# Designing a minibinder against a bacterial cupin domain protein

The target was an (S)-ureidoglycine aminohydrolase cupin domain-containing protein from Pseudomonadota.

Target sequence: MKEITVDSNPSEAVLKKLGVAHWPTWEKDVSVFPWAFVTTEIALIVEGECEMTPADGGPSTTFKAGDLVVFPNGYKGTWEVKKPLKKQFKHKDGNLVKCALSRFKILKNRLKSNN

Starting binder sequence: SEDEYENMSPADVFRYLRALSKKVVELVPGKASEERYQRLKAMLEDENLTMEGLISVIDQFISIFENQ

This is the structural model for those sequences.
Amino acid sequence: MKEITVDSNPSEAVLKKLGVAHWPTWEKDVSVFPWAFVTTEIALIVEGECEMTPADGGPSTTFKAGDLVVFPNGYKGTWEVKKPLKKQFKHKDGNLVKCALSRFKILKNRLKSNN
Amino acid sequence: SEDEYENMSPADVFRYLRALSKKVVELVPGKASEERYQRLKAMLEDENLTMEGLISVIDQFISIFENQ
């Protein structure tokens, strides 16, 4: 399984070239939850502190506000959000239709459980 | 069924999930801030919404409805 990469000091030139200011935002409170990436995701951590523990038993990766993080397609692990997280993110290298359907399936199951 | 979604064109999937998301966003009040609700609603009503933007909205719903 490919590893998460963290750039703890991304240059403003890199962030501008990527267009991070236009990326959608995602938020999550302090929590622990499993996650599977079905695309490669590039994210700028705006707020918070997190640890990702891979499902295959490899070493954990930590990241925090200011870090530029790449989550490789096919990575499976457990998020530990230690401080409330806000990230700007972009999907790369994947089928966006499949991603949308997979995500909506998760949402639908969540909503059925809350009924 | 979920299998039926896989046979739809990309444009049909987008329109269908957007329509469903417009219904889901009305469950957000009381679960997240008014600012977050208005922002999500505005994204869903934006004629320039992309598939990436729609995925962002869906991901935010997952986050909102997982938190207690």

All structures and outcomes were computed from models of the interface, not measured by experiment.

## Binder helix 3 and its neighbours

The first variant combined V13A, R39S and I58T, and was predicted to bind worse than the starting binder, which remained the working design. In helix 1, A13 gave up most of valine's packing against target V97 and L101. In helix 2, S39 lost a salt bridge to target E27, and in helix 3, T58 lost target F104. Any of these losses could have contributed.

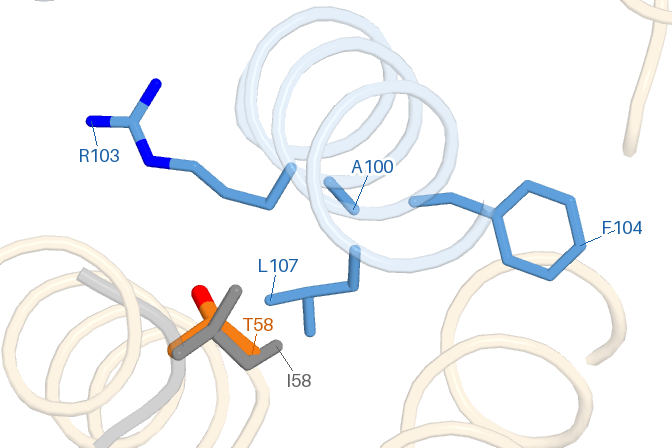
I58T beside target R103, F104 and L107, with the old side chain gray, the new one orange and target residues blue. Here and below, any dashes link polar atoms that lie close in one sampled model; the text counts only contacts that most of the models share.

E52N yielded a binder predicted to grip about as firmly as the working design, and was set aside. Glutamate had rested against target L96, whereas asparagine met target K90 and H91 and hydrogen-bonded to the H91 backbone, apparently an even trade.

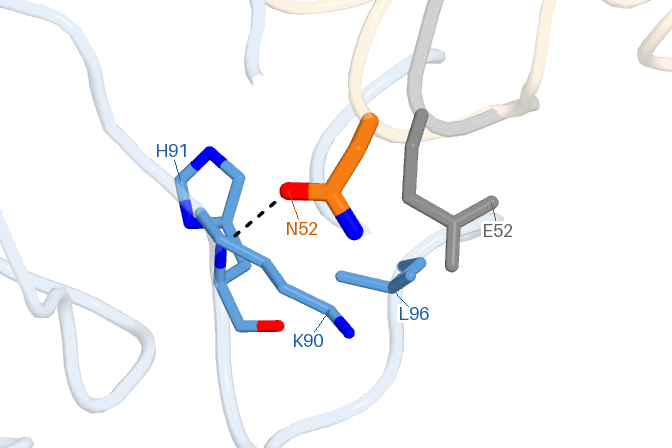
E52N near target K90, H91 and L96.

Once F61L was made, the binder was expected to hold about as tightly as before, so the working design stood. Both side chains lay against target L107, suggesting that this hydrophobic contact did not need an aromatic ring.

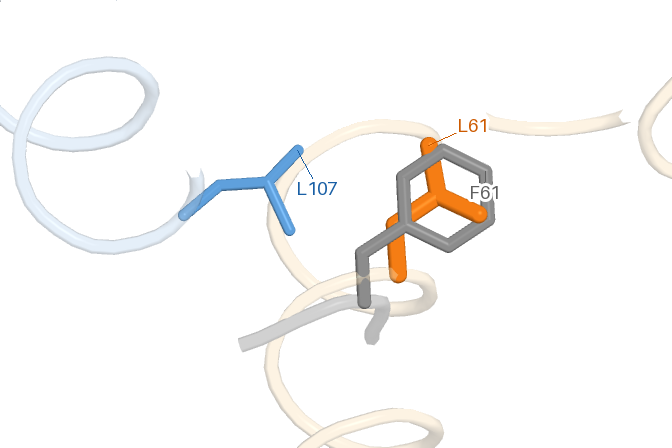
F61L next to target L107.

With I58R, the modelled binder appeared to bind far less tightly, and the substitution was dropped. Isoleucine had nestled among target R103, F104 and L107, but the arginine variant could not be placed reliably. A long, positive side chain probably suited neither the hydrophobic surface nor the target's own arginine.

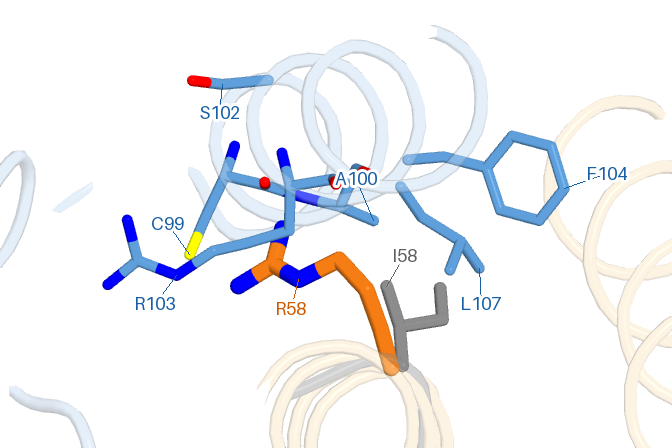
I58R, laid onto the earlier design's pose, among target A100, R103, F104 and L107.

The model suggested that S56L left affinity about where it was, and it was not kept. Serine had sat against target P24 and F89, while leucine only grazed target W26. The added hydrophobic bulk found little to rest on.

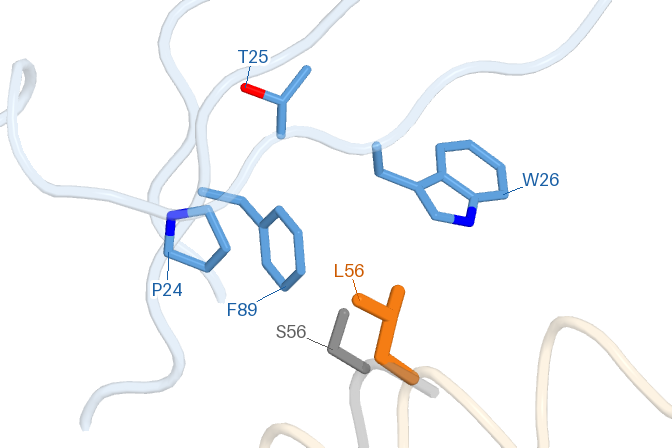
S56L with target P24, T25, W26 and F89.

I58W came out worse than the working design in the prediction and was discarded. Tryptophan retained isoleucine's contacts with target R103, F104 and L107, but packing shifted elsewhere, and binder V24 lost target L111. The large ring may have altered how the helices sat together.

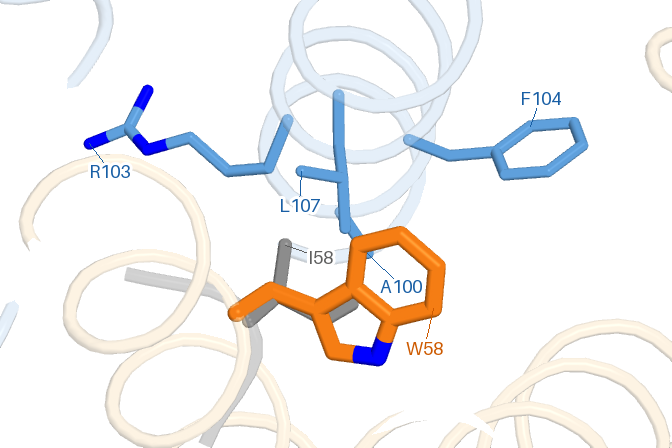
I58W among target A100, R103, F104 and L107.

## Where the target's strands meet its helix

D59I, I62V and S63M together yielded a binder computed to grip about as firmly as the working design, and none was retained. I59 exchanged a salt bridge with target R103 and a backbone hydrogen bond to target W26 for packing on W26 and W35. V62 lost target W35 and R103 but reached R110. M63 gave up a hydrogen bond to the target E27 backbone and spread over W26, F33 and W35. New hydrophobic contacts may have offset the lost polar ones.

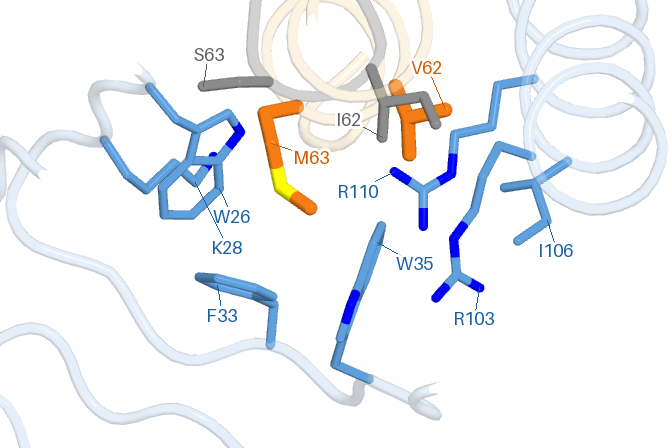
I62V and S63M near target W26, K28, F33, W35 and R110.

Once E52N, F61L and I62W were made, the binder was predicted to grip more tightly, and this variant became the working design. N52 again bonded to the target H91 backbone, and L61 stayed on target L107. W62 kept isoleucine's contacts with target W35, I106 and L107, lost R103, and added K28, F33 and R110, spanning strands and helix. Because the other two substitutions had each been neutral, the broad indole ring was the likeliest source of the gain, although I62W was never tested alone.

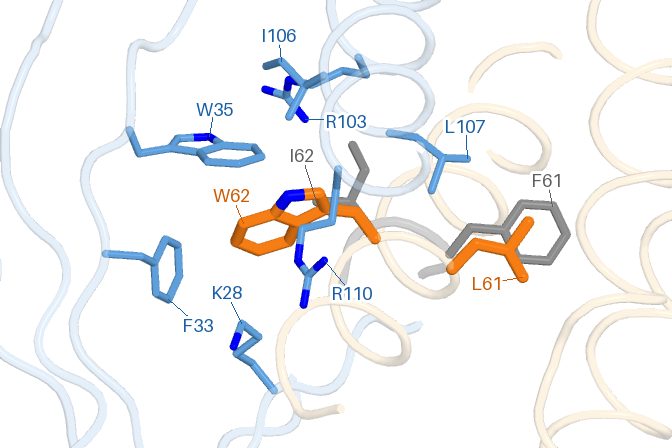
I62W and F61L with target K28, F33, W35, I106, L107 and R110.

With Q60N, the binder appeared in the model to bind far more tightly, and the substitution was carried forward. Like glutamine, asparagine lay against target W26 and hydrogen-bonded to the target T25 backbone, but it also bonded to the backbone of target E27, as did binder R36. One methylene shorter, the side chain seemed to position its amide to engage the strand at two points.

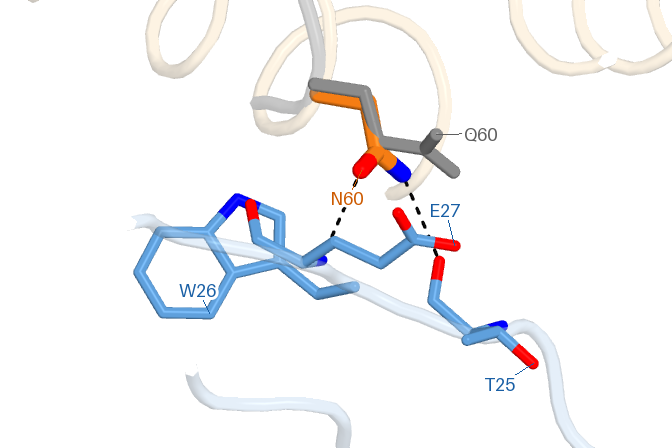
Q60N alongside target T25, W26 and E27.

## The hydrophobic patches and their rim

The model suggested that I58E left affinity far lower than that of the new working design, and it was rejected. Glutamate touched target A100, R103 and F104 but lost L107, and formed no salt bridge with R103. Hydrogen bonds from binder S56, N60 and N67 to target T25, E27 and D29, respectively, also disappeared. Burying a charge was probably costly.

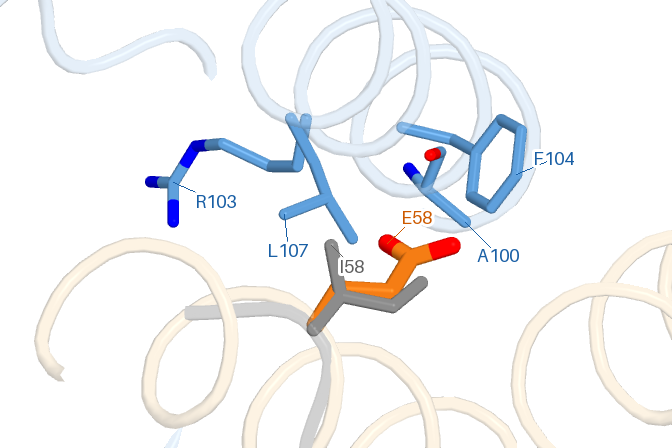
I58E among target A100, R103, F104 and L107.

The combination of L27E, L61F and W62A was predicted to be far worse and was dropped. Binder position 27 lost only a faint contact with target L111, and F61 still met target L107. A62 made a backbone hydrogen bond to target R110 but surrendered all of tryptophan's packing, including that on target W26, F33 and W35. That loss was a plausible main cause, though this variant did not isolate it.

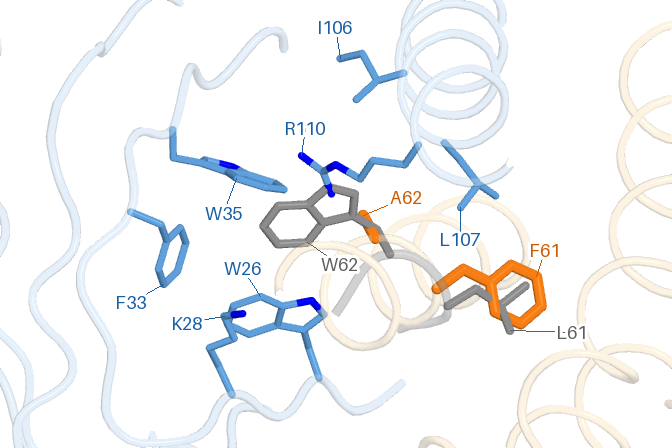
W62A and L61F near target W26, F33, W35, L107 and R110.

D3N, V13A and N67S yielded a binder expected to hold about as firmly as the working design, which stayed unchanged. Binder position 3 made no lasting contact either way, and A13 again lost most of its packing on target V97 and L101. S67 gave up hydrogen bonds to target K28 and D29, while binder E66 switched its salt bridge from target R110 to K28. The lost contacts seemed dispensable or replaceable.

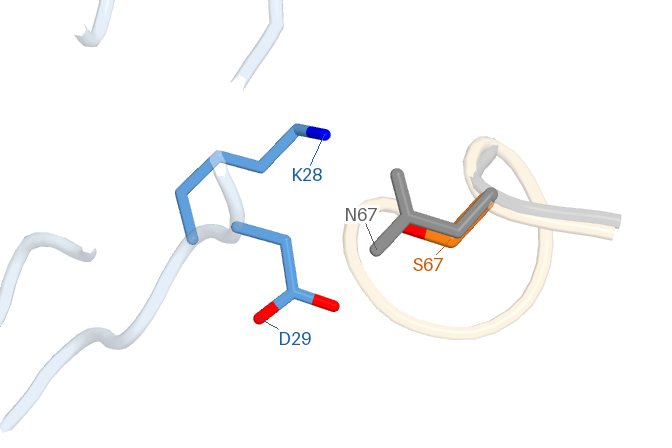
N67S beside target K28 and D29.

Once I58D was made, the predicted grip was far looser, so isoleucine stayed. Aspartate kept target R103 and L107 but lost F104, and binder W62 came away from target W26. As with glutamate, a carboxylate probably paid heavily for leaving water to enter a largely nonpolar site.

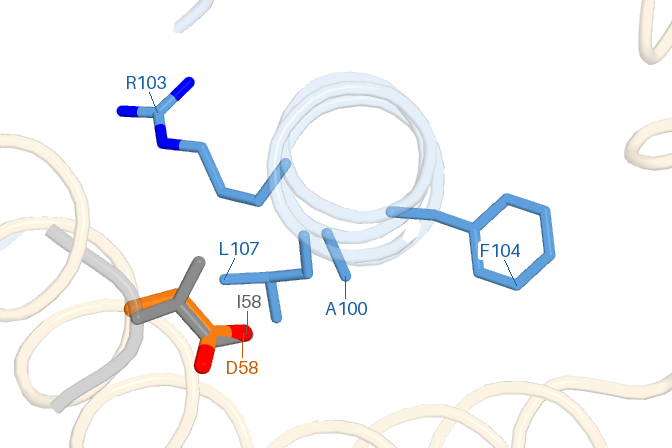
I58D with target A100, R103, F104 and L107.

With I58F, the modelled binder appeared to bind far less tightly, and the variant was discarded. Phenylalanine gained target A100 but lost L107, and binder W62 lost target W26 and L107. Taken with I58W, this suggested that hydrophobicity was not enough and that the site also selected for isoleucine's compact shape.

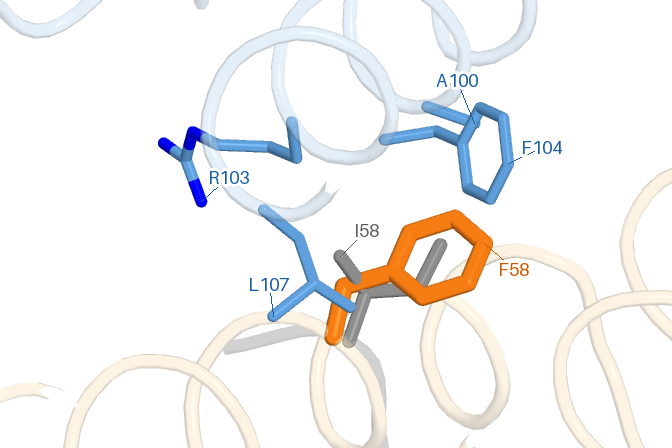
I58F among target A100, R103, F104 and L107.

## Polar and aromatic contacts along the strands

The model suggested that R39L left affinity essentially unchanged, and it was not adopted. Leucine removed the salt bridge to target E27 and made no stable contact in its place. That bridge may have mattered little because binder R36 also paired with the same glutamate.

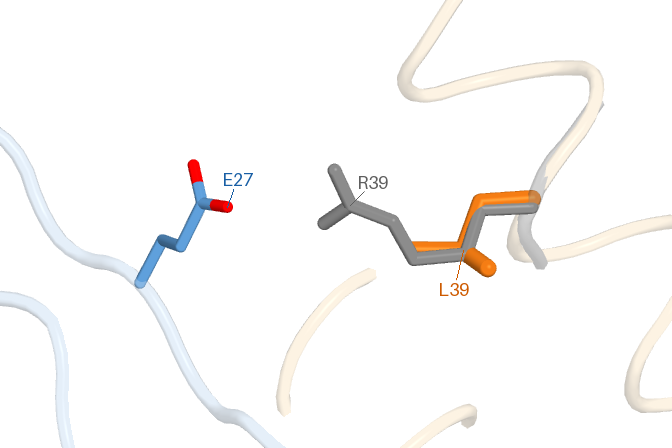
R39L near target E27.

S56M was computed to be far worse than the working design and was rejected. Methionine still touched target P24 and F89 but lost serine's hydrogen bond to the target T25 backbone, while binder N60 and N67 lost their bonds to target E27 and D29. S56L had been tolerated before these bonds formed, so bulk here may have become costly only once it could disturb that network.

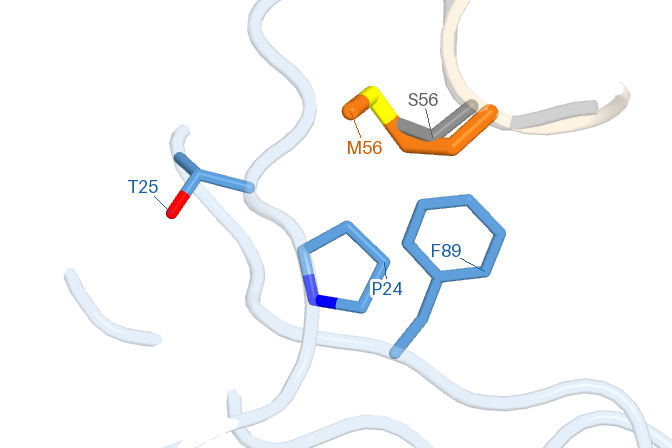
S56M beside target P24, T25 and F89.

D59E yielded a binder predicted to grip about as firmly as before, so aspartate remained. Glutamate preserved the salt bridge with target R103 and the backbone hydrogen bond to target W26, and also reached target W35. Binder S56 lost its bond to target T25, suggesting that this bond alone did not explain the S56M result.

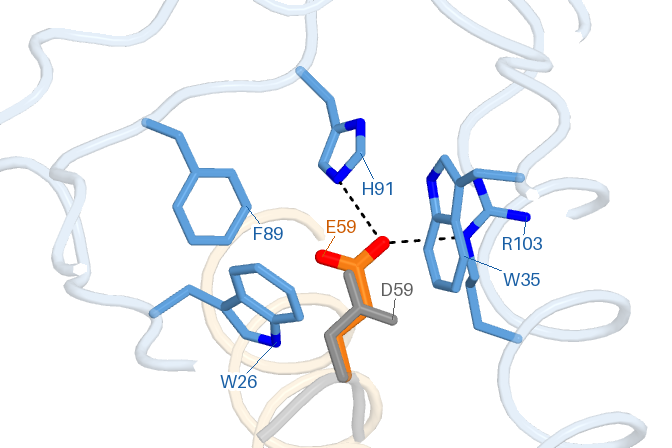
D59E with target W26, W35 and R103.

Once I58T, D59E and N60Q were made, the binder was expected to grip far more loosely, and all three were dropped. T58 lost target F104, and Q60 lacked asparagine's bond to the target E27 backbone. E59 kept its salt bridge with target R103 but approached the like charge of target E41. Reversing the favorable Q60N probably contributed, though the effects could not be separated.

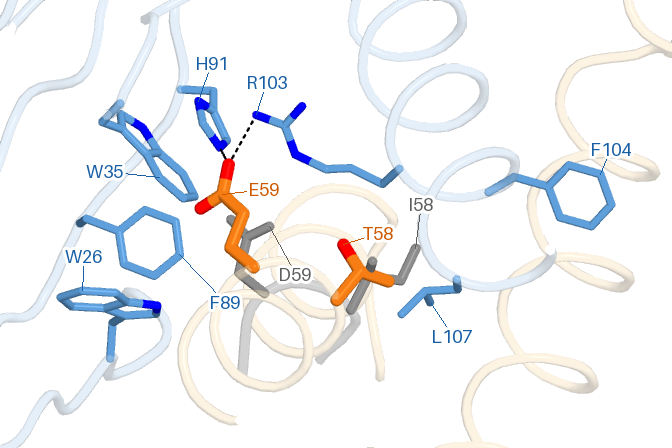
D59E and I58T near target W35, H91, R103, F104 and L107.

With W62M, predicted binding was far weaker, and tryptophan was retained. Methionine still reached target W35, I106, L107 and R110, but not W26, K28 or F33. This single substitution supported the inference that the large ring mattered because it covered the strands as well as the helix.

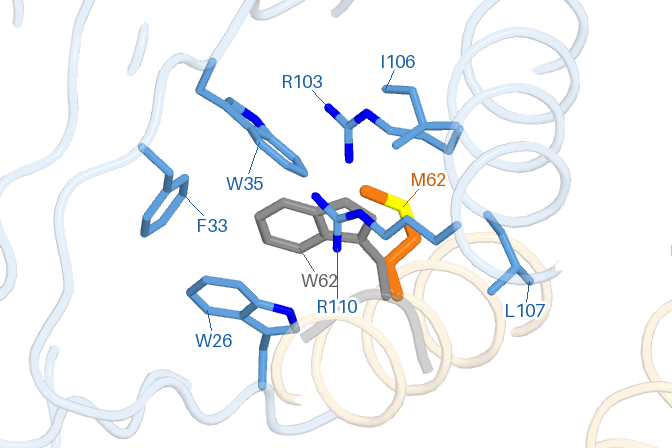
W62M among target W26, F33, W35, I106, L107 and R110.

## What the target wanted from a binder

The best design overall carried E52N, Q60N, F61L and I62W. It was predicted to bind far better than the starting binder, with a confidently modelled interface.

Final binder sequence: SEDEYENMSPADVFRYLRALSKKVVELVPGKASEERYQRLKAMLEDENLTMNGLISVIDNLWSIFENQ

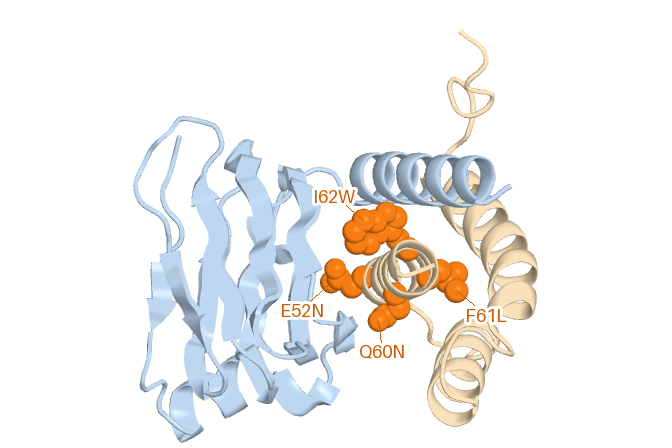
The whole final complex, with the target pale blue, the binder pale orange and the side chains that differ from the start as orange spheres.

The predictions favored an interface carried mainly by binder helix 3. Position 58 did best with compact, hydrophobic isoleucine against target R103, F104 and L107. Position 60 favored asparagine, whose short amide bonded to the backbone of target T25 and E27. Position 62 favored tryptophan, broad enough to link target W26, F33 and W35 with the helix around I106 and L107. Alongside these residues, a small serine was preferred at binder position 56.

Other binder positions were more permissive: 39 accepted leucine, 52 glutamate or asparagine, 59 either acidic residue, and 61 leucine or phenylalanine. The predictions argued against charged or aromatic side chains at 58, and probably threonine too, though it was tried only in combinations. They also disfavored the longer amide at 60, smaller side chains at 62, and methionine at 56 once the hydrogen bonds along the target strand were in place.